# Mutations in a minibinder designed against a Bacillaceae family 1 glycosyl transferase

The starting design was an 89-residue minibinder that laid a face of β-strands against a largely helical patch of its target, a family 1 glycosyl transferase from Bacillaceae. All structures and binding effects described here were evaluated by computation, and none was measured.

Target sequence: MKKIMYILNYPGDGGTEKYVLNLISALGKDRCVFVYSENGPFLDKFKELGLPSYQVTMNGPFDLKAAMEIKKICQQEGVHYIHAQFLRENYIALLATLLGAKVKVVWTYHVNVPMPALFKVLNRSMIRLNHRVISVANFIKTELLQKGIPEDKITVIYNGISEPKVDHSKRVYSNEKMISVVGRLSEEKGHKFLFQSLAKLKNNHPHLKWRLNIVGDGPLKEELKLLAAKLNLLSNINFQGFVNNMDTVYINSDLIVLPSENEAFPFVAIEALAYEKPVISTNVGGLPEIIRHNETGLLVPYGDENTMADSILRVLEDEEFAKKIANSGKDFFLKNLTFDKMLNQTLAIYNLENEDNK

Starting binder sequence: DDPDNIRLFIVQVGQYYVFVFVDYDLDEVTVVVYDDDSGDFTEHDVSKDDVDFEINPDEGLSVKVRLEDGEYVVDAEFDGKEAEKRLPA

Structure prediction before any mutation:
């Protein structure tokens, strides 16, 4: 039986951790080993799966002590593949192979963050030791090429989620349209841009009945409350905070907005399509690969407050259009963005269909 | 089996990390010298046919790459300290 080791330095509460958790759950505890360095919000979720789990201190990408520990765990557990999510862990795994670990190394690149120039140079040679680099979007593949990663090592596999079981009896009907924005309250998620757009909407269409539900928490919370007050938006805005069960958020939303300045391939966009909700997003990063403008949602340039306001108005006032793009978005999700599709493509990277009898 | 053949050396001397890649597919030797104090680095590409070479990428720092008895040998010296690593060709 081929075993896969998943390594996460810090098992946080984000899209990367959901990706790994979903893969382990589908493969089963008998096929997986989990390695982490620090405690994090999702650590208990990984341990509840009952798979072999190891804590390994990882002080940097060249940590030879960590690489030796990874090699020993691979030998002890019969690991055939190491699957890393970040540069540090990928480099440690590659070092383990240079120290003699008989494993193939896979790296999924989830986020587009600056990479130090040293690693752009080192990648030209080091990543040739990788079996595969998974890019979560075509946008990300373009970024990886600029970071020195060889094109023949890159395979694009979109993130996917299971089709939600929508319980329509939980929907709460209102005479106000509900707009939801989901994410950390931080600069890159674009809440200020959305507030300024909504101020224009309110000023130009004062009889339109709508509310904004802000789901998430973060360092800008108080600043956003002050801005909302300045823009006369407090009566329209609910700061809901962190929500464990997102089903009710999506079910009760008439529109999902992603006003981000920077995204790779966000799960929130995929989820909005899966719940058959109209989506407006900025035209950044991998978002145009999830949302087809005027077909499965609306794309707006970041910072274009007038176009954002006009797009919101269109969705809230034109029920036929809103239903059309929501339905097309759900169809696109079912064809392209399901967990089963992502899983099957990932299994092909592990070559499991050819070697599962061992 | 027909694997891509790369030999990687990581050698540390003083504040410097010296990476040497011997790439049999590209027929090149790449030396990257990283100064952990400044965060600066240098890169040198040399044909494998030109192996037995020395570079002086920073004041007081020398890096030698040679082929000796079927092994690649990397020597780095800084401020009188020396580090060496050998791998089969």
């Amino acid at each position: 039986m081929k075993k896969i080791m998943y390594i996460l330095n810090y098992p946080g509460d984000g899209g990367t951790e959901k990706y790994v958790l979903n893969l382990i759950s589908a493969l089963g505890k008998d096929r997986c080993v989990f390695v982490y360095s620090e405690n994090g919000p999702f650590l208990d979720k990984f341990k509840e799966l009952g798979l072999p789990s190891y804590q390994v201190t990882m002080n940097g990408p060249f940590d030879l002590k960590a690489a030796m520990e990874i090699k020993k765990i691979c030998q002890q557990e019969g690991v055939h593949y190491i699957h890393a999510q970040f540069l540090r862990e990928n480099y440690i795994a590659l070092l383990a192979t240079l120290l003699g670990a008989k494993v193939k190394v896979v790296w999924t690149y989830h986020v587009n963050v600056p990479m130090p120039a040293l690693f752009k140079v080192l990648n030209r040679s080091m990543i040739r030791l990788n079996h595969r680099v998974i890019s979560v979007a075509n946008f990300i593949k373009t970024e990886l090429l600029q970071k020195g990663i060889p094109e023949d090592k890159i395979t694009v596999i979109y993130n996917g989620i299971s089709e939600p079981k929508v319980d329509h009896s939980k929907r709460v009907y209102s005479n106000e349209k509900m707009i939801s924005v989901v994410g950390r309250l931080s600069e890159e998620k674009g809440h200020k841009f959305l507030f300024q757009s909504l101020a224009k909407l309110k000023n130009n269409h004062p009889h339109l009945k709508w509310r904004l539900n802000i789901v998430g928490d973060g360092p800008l919370k108080e600043e956003l409350k002050l801005l909302a007050a300045k823009l006369n938006l407090l009566s329209n805005i609910n700061f809901q905070g962190f929500v464990n069960n997102m089903d009710t958020v999506y079910i009760n939303s008439d529109l999902i907005v992603l006003p981000s300045e920077n995204e790779a391939f966000p799960f929130v966009a995929i989820e909005a399509l899966a719940y058959e909700k109209p989506v407006i997003s900025t035209n950044v990063g991998g978002l145009p690969e999830i949302i087809r403008h005027n077909e499965t949602g609306l794309l707006v340039p970041y910072g274009d407050e007038n176009t954002m306001a006009d797009s919101i108005l269109r969705v809230l006032e034109d029920e036929e259009f809103a239903k059309k793009i929501a339905n097309s978005g759900k169809d696109f999700f079912l064809k392209n963005l399901t967990f089963d599709k992502m899983l099957n493509q990932t299994l092909a990277i592990y070559n499991l269909e050819n070697e599962d009898n061992k | 089996d027909d694997p891509d053949n790369i030999r990687l050396f990581i050698v540390q001397v003083g504040q410097y990390y010296v990476f040497v890649f011997v790439d049999y597919d590209l027929d090149e030797v790449t030396v990257v010298v990283y100064d952990d104090d400044s965060g600066d680095f240098t890169e040198h590409d040399v044909s494998k046919d030109d192996v037995d070479f020395e570079i002086n990428p920073d004041e007081g720092l020398s890096v030698k790459v040679r082929l000796e008895d079927g092994e690649y040998v990397v020597d780095a010296e800084f401020d009188g300290k020396e580090a060496e690593k050998r791998l089969p060709a």

In the starting model, binder L8 in the first strand rested on target L98 and M126. In the second strand, F19 met target F62 and L122, while F21 covered L122, S125 and M126. The third strand placed V32 on target L122 and Y34 on L118, and the fourth placed F41 across A117, L118 and V121. Binder D23 and D25 formed salt bridges with target R128, against which I6 and L26 also lay. Binder E43 touched target V121 and paired with R124.

Each mutant was compared with the parent sequence, meaning the best design up to that point. All mutations were in the binder.

## 1. F21Y, L26P and E43P

This triple mutant underperformed in silico and could not be placed reliably on the target. In the parent, F21 had covered target L122, S125 and M126, loop residue L26 had leaned on R128, and E43 had paired with R124. Tyrosine added a hydroxyl at a mostly nonpolar contact, and both prolines restricted the backbone, one within a strand that would normally use its amide for hydrogen bonding. Any of these changes could have been responsible.

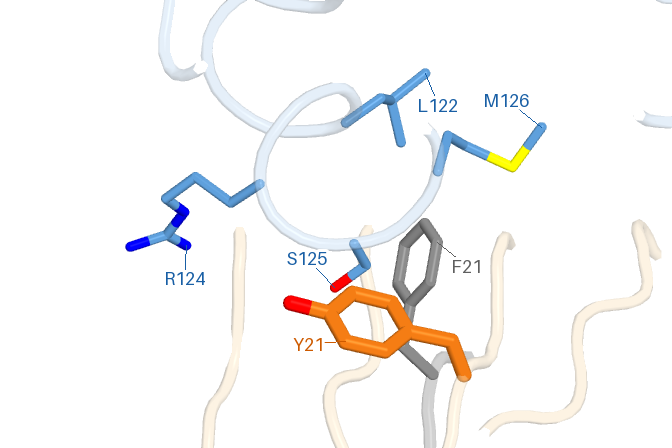
F21Y laid onto the parent's pose near target L122, R124, S125 and M126, with the old side chain in gray, the new one in orange and target residues in blue. Each close-up shows one of several predicted models, with close polar atoms joined by dashes; the text follows the consensus of the predictions, so the two can differ.

## 2. E43D

With E43D, the prediction was essentially unchanged. Aspartate is one methylene shorter than glutamate, but it still touched target V121 and formed the salt bridge with R124. This fourth-strand position apparently accepted either acid, and the parent sequence was retained.

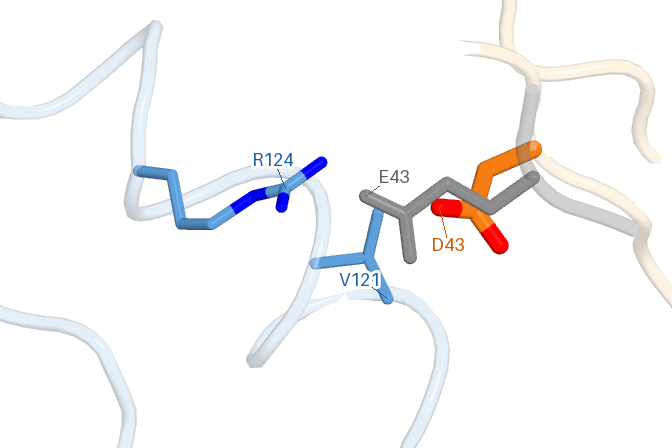
E43D beside target V121 and R124.

## 3. L26W, V32I and Y34I

The combination of L26W, V32I and Y34I came out behind in the prediction, with no dependable binding arrangement. The original residues had contacted target R128, L122 and L118, respectively. All the replacements were hydrophobic, but they enlarged the loop residue, added a methyl group at position 32 and removed the ring at position 34. A poorer fit of shapes was plausible, although the individual effects could not be separated.

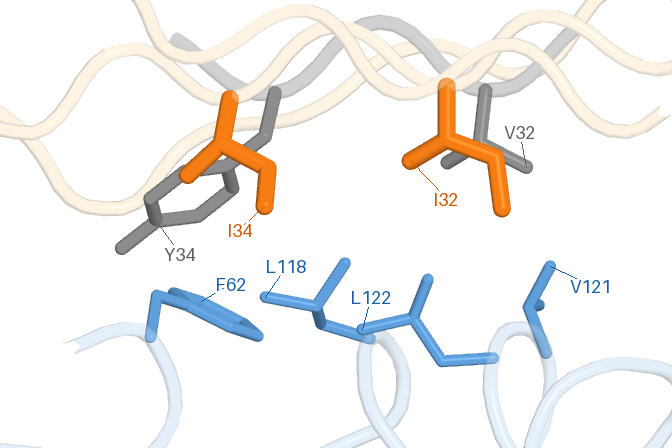
V32I and Y34I with target F62, L118, V121 and L122.

## 4. D23G, L26Q and E43F

Together, D23G, L26Q and E43F underperformed the parent sequence in silico, and the mutant's position on the target was uncertain. The mutations removed the acids that had paired with target R128 and R124 and made the leucine beside R128 polar. Reduced charge complementarity may have contributed, as may the flexibility of glycine within the second strand.

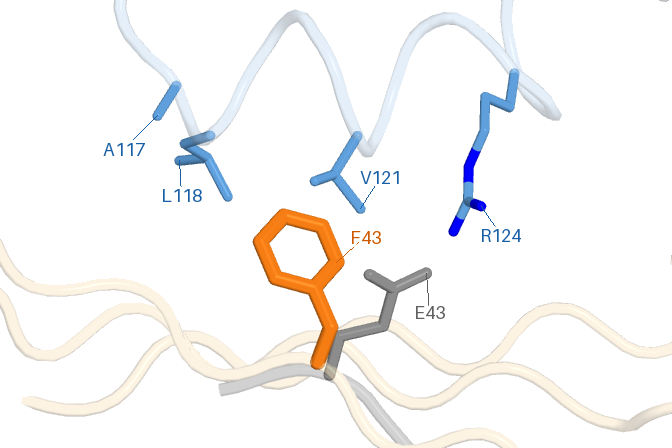
E43F laid onto the parent's pose near target A117, L118, V121 and R124.

## 5. D25F

D25F alone put the design behind in the prediction and left it without a well-defined pose. This loop aspartate had both lain against target R128 and formed a salt bridge with it. Phenylalanine can stack on arginine, but here it did not compensate, perhaps because a small polar residue better suited the loop and its charged neighbor.

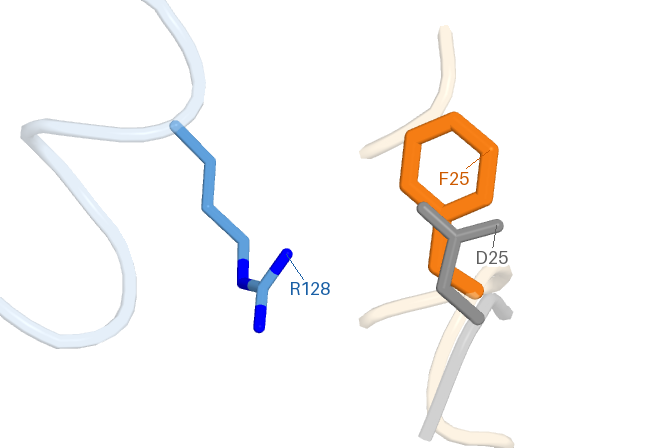
D25F next to target R128.

## 6. F41Y

The F41Y mutant finished about level with the parent sequence in silico and was not carried forward. Whereas phenylalanine had spanned target A117, L118 and V121, tyrosine kept only V121. Elsewhere, binder V32 gained contact with V121, and D25 lost its salt bridge to R128. The aromatic ring seemed to tolerate a hydroxyl through a small rearrangement, and the D25 salt bridge did not appear indispensable by itself.

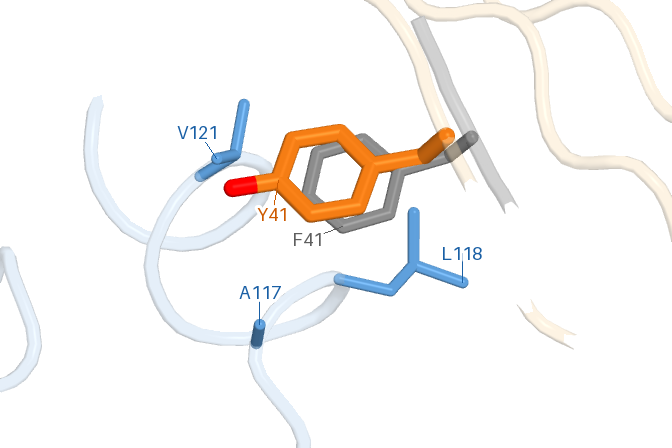
F41Y with target A117, L118 and V121.

## 7. Y34E

Y34E underperformed in silico, yielding no trustworthy model of the complex. The third-strand tyrosine had rested on target L118. Glutamate removed that broad ring and offered a charge to a leucine that could not pair with it, which probably accounted for the decline.

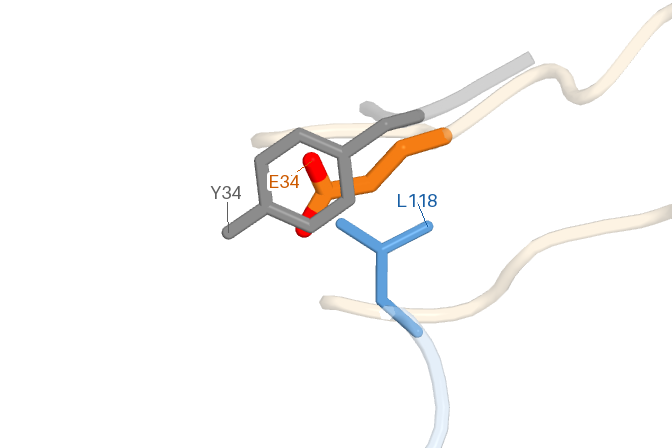
Y34E beside target L118.

## 8. D1S

D1S came out ahead in the prediction and became the parent sequence. The N-terminal aspartate had made no consistent contact with the target. Serine lay against target R128, formed backbone hydrogen bonds with D152 and K153, and made a further hydrogen bond to D152. Removing a negative side chain may have allowed the terminus to approach the acidic D152.

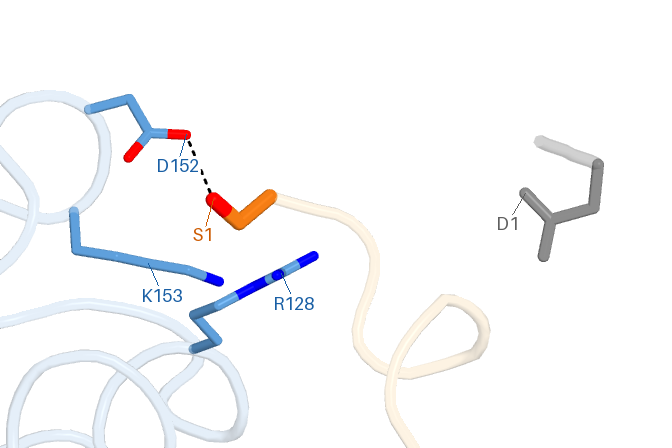
D1S with target R128, D152 and K153, with the old binder laid onto the new pose.

## 9. L87K

The L87K mutant fell far behind in the prediction and could not be docked convincingly. L87, in the eighth strand, had no persistent contact with the target, so the interface did not explain the result. One possibility was that the leucine supported the binder's own fold in a way that a charged lysine could not.

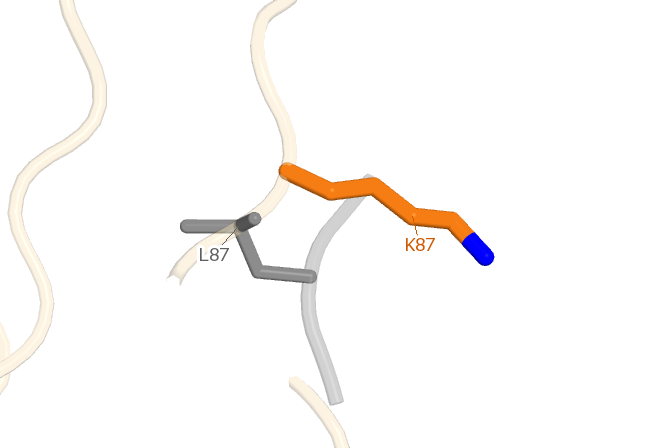
L87K laid onto the parent's pose, with no target residue close enough to be drawn.

## 10. I6K, L8R and Y17R

Introducing I6K, L8R and Y17R caused the design to underperform by a wide margin in silico, with no reliable pose. In the current parent, I6 touched target S125, L8 met L98 and M126, and Y17 lay on F62. The mutations put positive charges against these mostly nonpolar partners, on a surface that also carried R124 and R128. Charge burial and repulsion were both plausible, but no single mutation could be blamed.

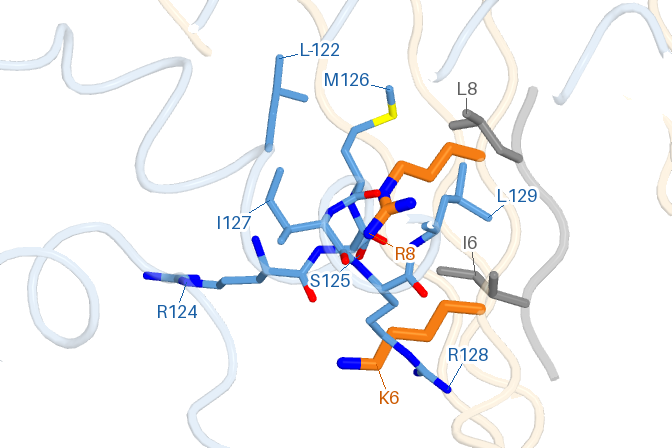
L8R and I6K laid onto the parent's pose near target L122, R124, S125, M126, I127, R128 and L129.

## 11. F21W

F21W came out behind the parent sequence in the prediction, and its placement was unresolved. Tryptophan preserved aromatic character, but its larger ring system may not have fitted where phenylalanine met target L122, S125 and M126. Aromaticity alone was apparently insufficient at this central position.

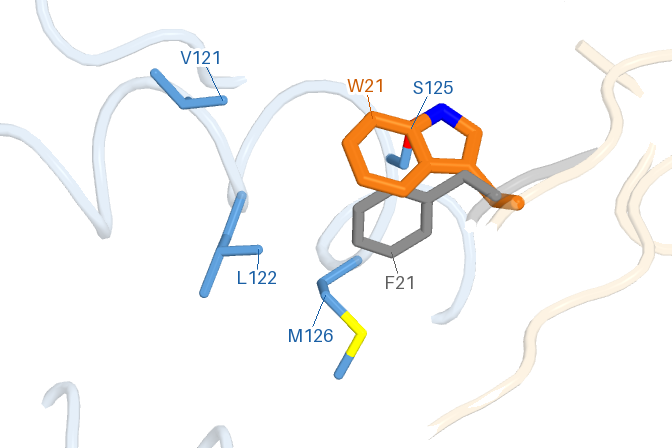
F21W among target V121, L122, S125 and M126.

## 12. F19Y, F21G and D23M

The mutant carrying F19Y, F21G and D23M underperformed heavily in silico and had no credible bound arrangement. It altered a whole row of second-strand contacts, adding a hydroxyl near target F62 and L122, deleting the ring over L122, S125 and M126, and removing an acid paired with R128. The gap left by glycine was a likely contributor, though its effect was not isolated.

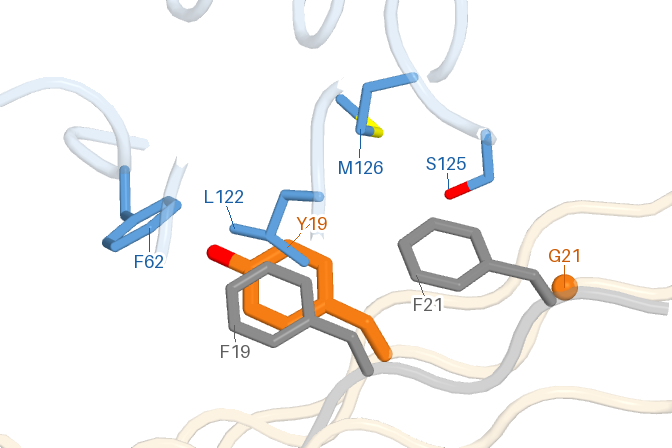
F19Y and F21G with target F62, L122, S125 and M126.

## 13. F21R

On its own, F21R left the design far behind in the prediction, without a settled pose. A flexible, charged side chain replaced the ring lying on target L122, S125 and M126. Every mutant altered at position 21 had now fared worse, suggesting that the site favored both the size and the nonpolar character of phenylalanine.

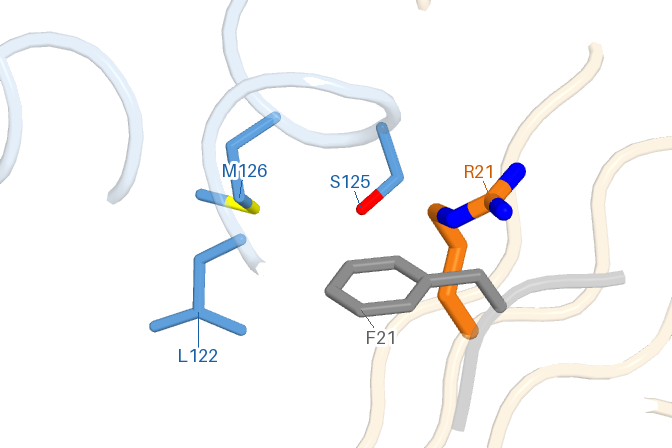
F21R facing target L122, S125 and M126.

## 14. P3D, I6L and I10V

P3D, I6L and I10V jointly outperformed the parent sequence in silico, and all were carried forward. Loop residue P3 had rested on target L129, whereas D3 only grazed R128. In the first strand, L6 kept the S125 contact and added R128, and V10 settled against L95, which isoleucine had scarcely reached. Binder F19 also gained target M126, while S1 lost its backbone hydrogen bond to D152 and E43 lost its salt bridge to R124. Improved packing may have outweighed these polar losses, but the gain could not be assigned to one mutation.

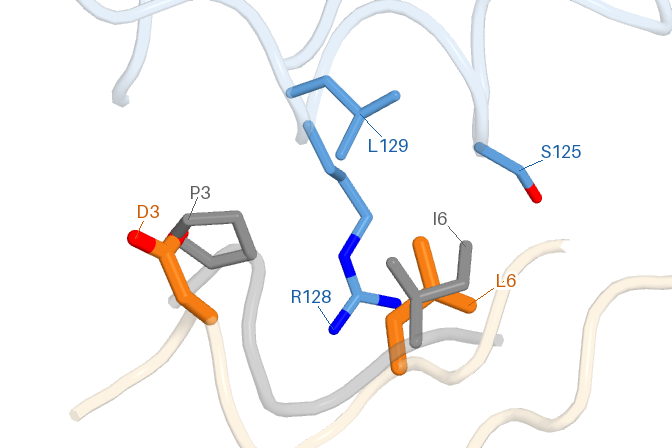
I6L and P3D with target S125, R128 and L129.

## 15. F41M

F41M came out far behind in the prediction, and no reliable complex emerged. Methionine was still hydrophobic, but it lacked the flat, rigid surface that phenylalanine had laid across target A117, L118 and V121. Since tyrosine had been tolerated in an earlier parent, the ring itself seemed to matter.

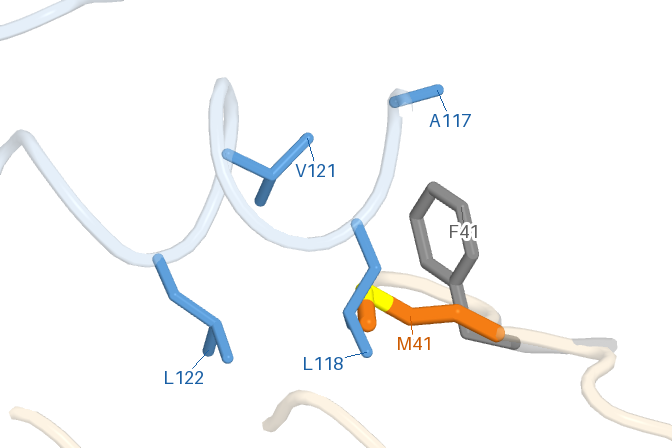
F41M laid onto the parent's pose near target A117, L118, V121 and L122.

## 16. L8A

L8A outperformed the parent sequence by a large margin in silico and was retained. Leucine had contacted target L98, M126 and L129, whereas alanine kept only L129, and binder E43 regained its salt bridge with R124. The contacts alone did not readily explain so large a gain. A smaller side chain may have relieved crowding and let the sheet seat better, which would also fit the poor result of the mutant containing L8R.

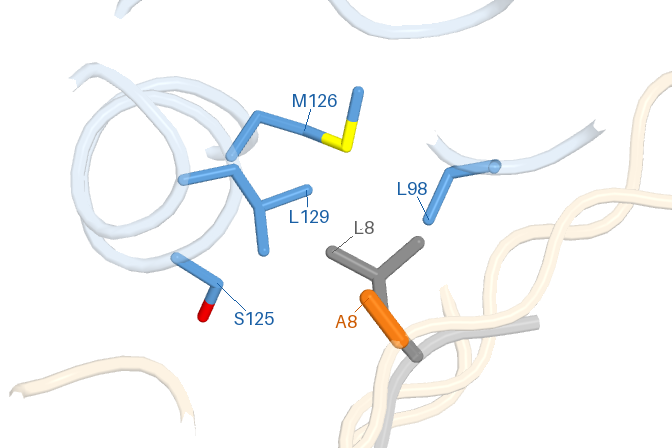
L8A with target L98, S125, M126 and L129.

## The best design and what the target favored

The best design combined D1S, P3D, I6L, L8A and I10V. It came out far ahead of the starting design in the prediction, and its interface was modelled with confidence.

Final binder sequence: SDDDNLRAFVVQVGQYYVFVFVDYDLDEVTVVVYDDDSGDFTEHDVSKDDVDFEINPDEGLSVKVRLEDGEYVVDAEFDGKEAEKRLPA

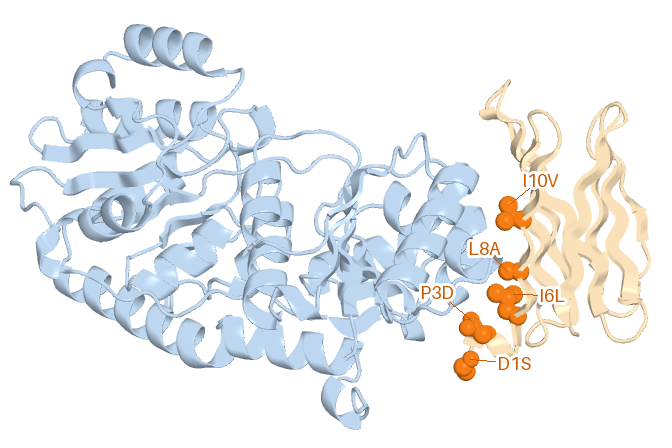
The whole final complex, with the target in pale blue, the binder in pale orange and side chains that differ from the start as orange spheres.

The predictions favored an aromatic binder face over the target's nonpolar patch, with Y17 on F62, F19 on F62 and L122, F21 on L122, S125 and M126, Y34 on F62 and L118, and F41 on A117, L118 and V121. Binder V32 added packing on L122. Single mutations supported phenylalanine at position 21, an aromatic ring at 41 and tyrosine over glutamate at 34.

Along the first strand, the predictions favored modest aliphatic side chains, most clearly alanine at position 8 against target L129. L6 on R128 and V10 on L95 were supported only as part of a group. Acids suited the rim, with D23 and D25 facing target R128 and either glutamate or aspartate at 43 facing R124. Serine was preferred to aspartate at position 1, although it kept no steady contact in the final model.

The changes to avoid, according to the predictions, were charges on the nonpolar face, extra bulk at positions 8 and 21, loss of the ring at 41, phenylalanine in place of D25, and lysine in place of L87, even though that residue lay away from the interface.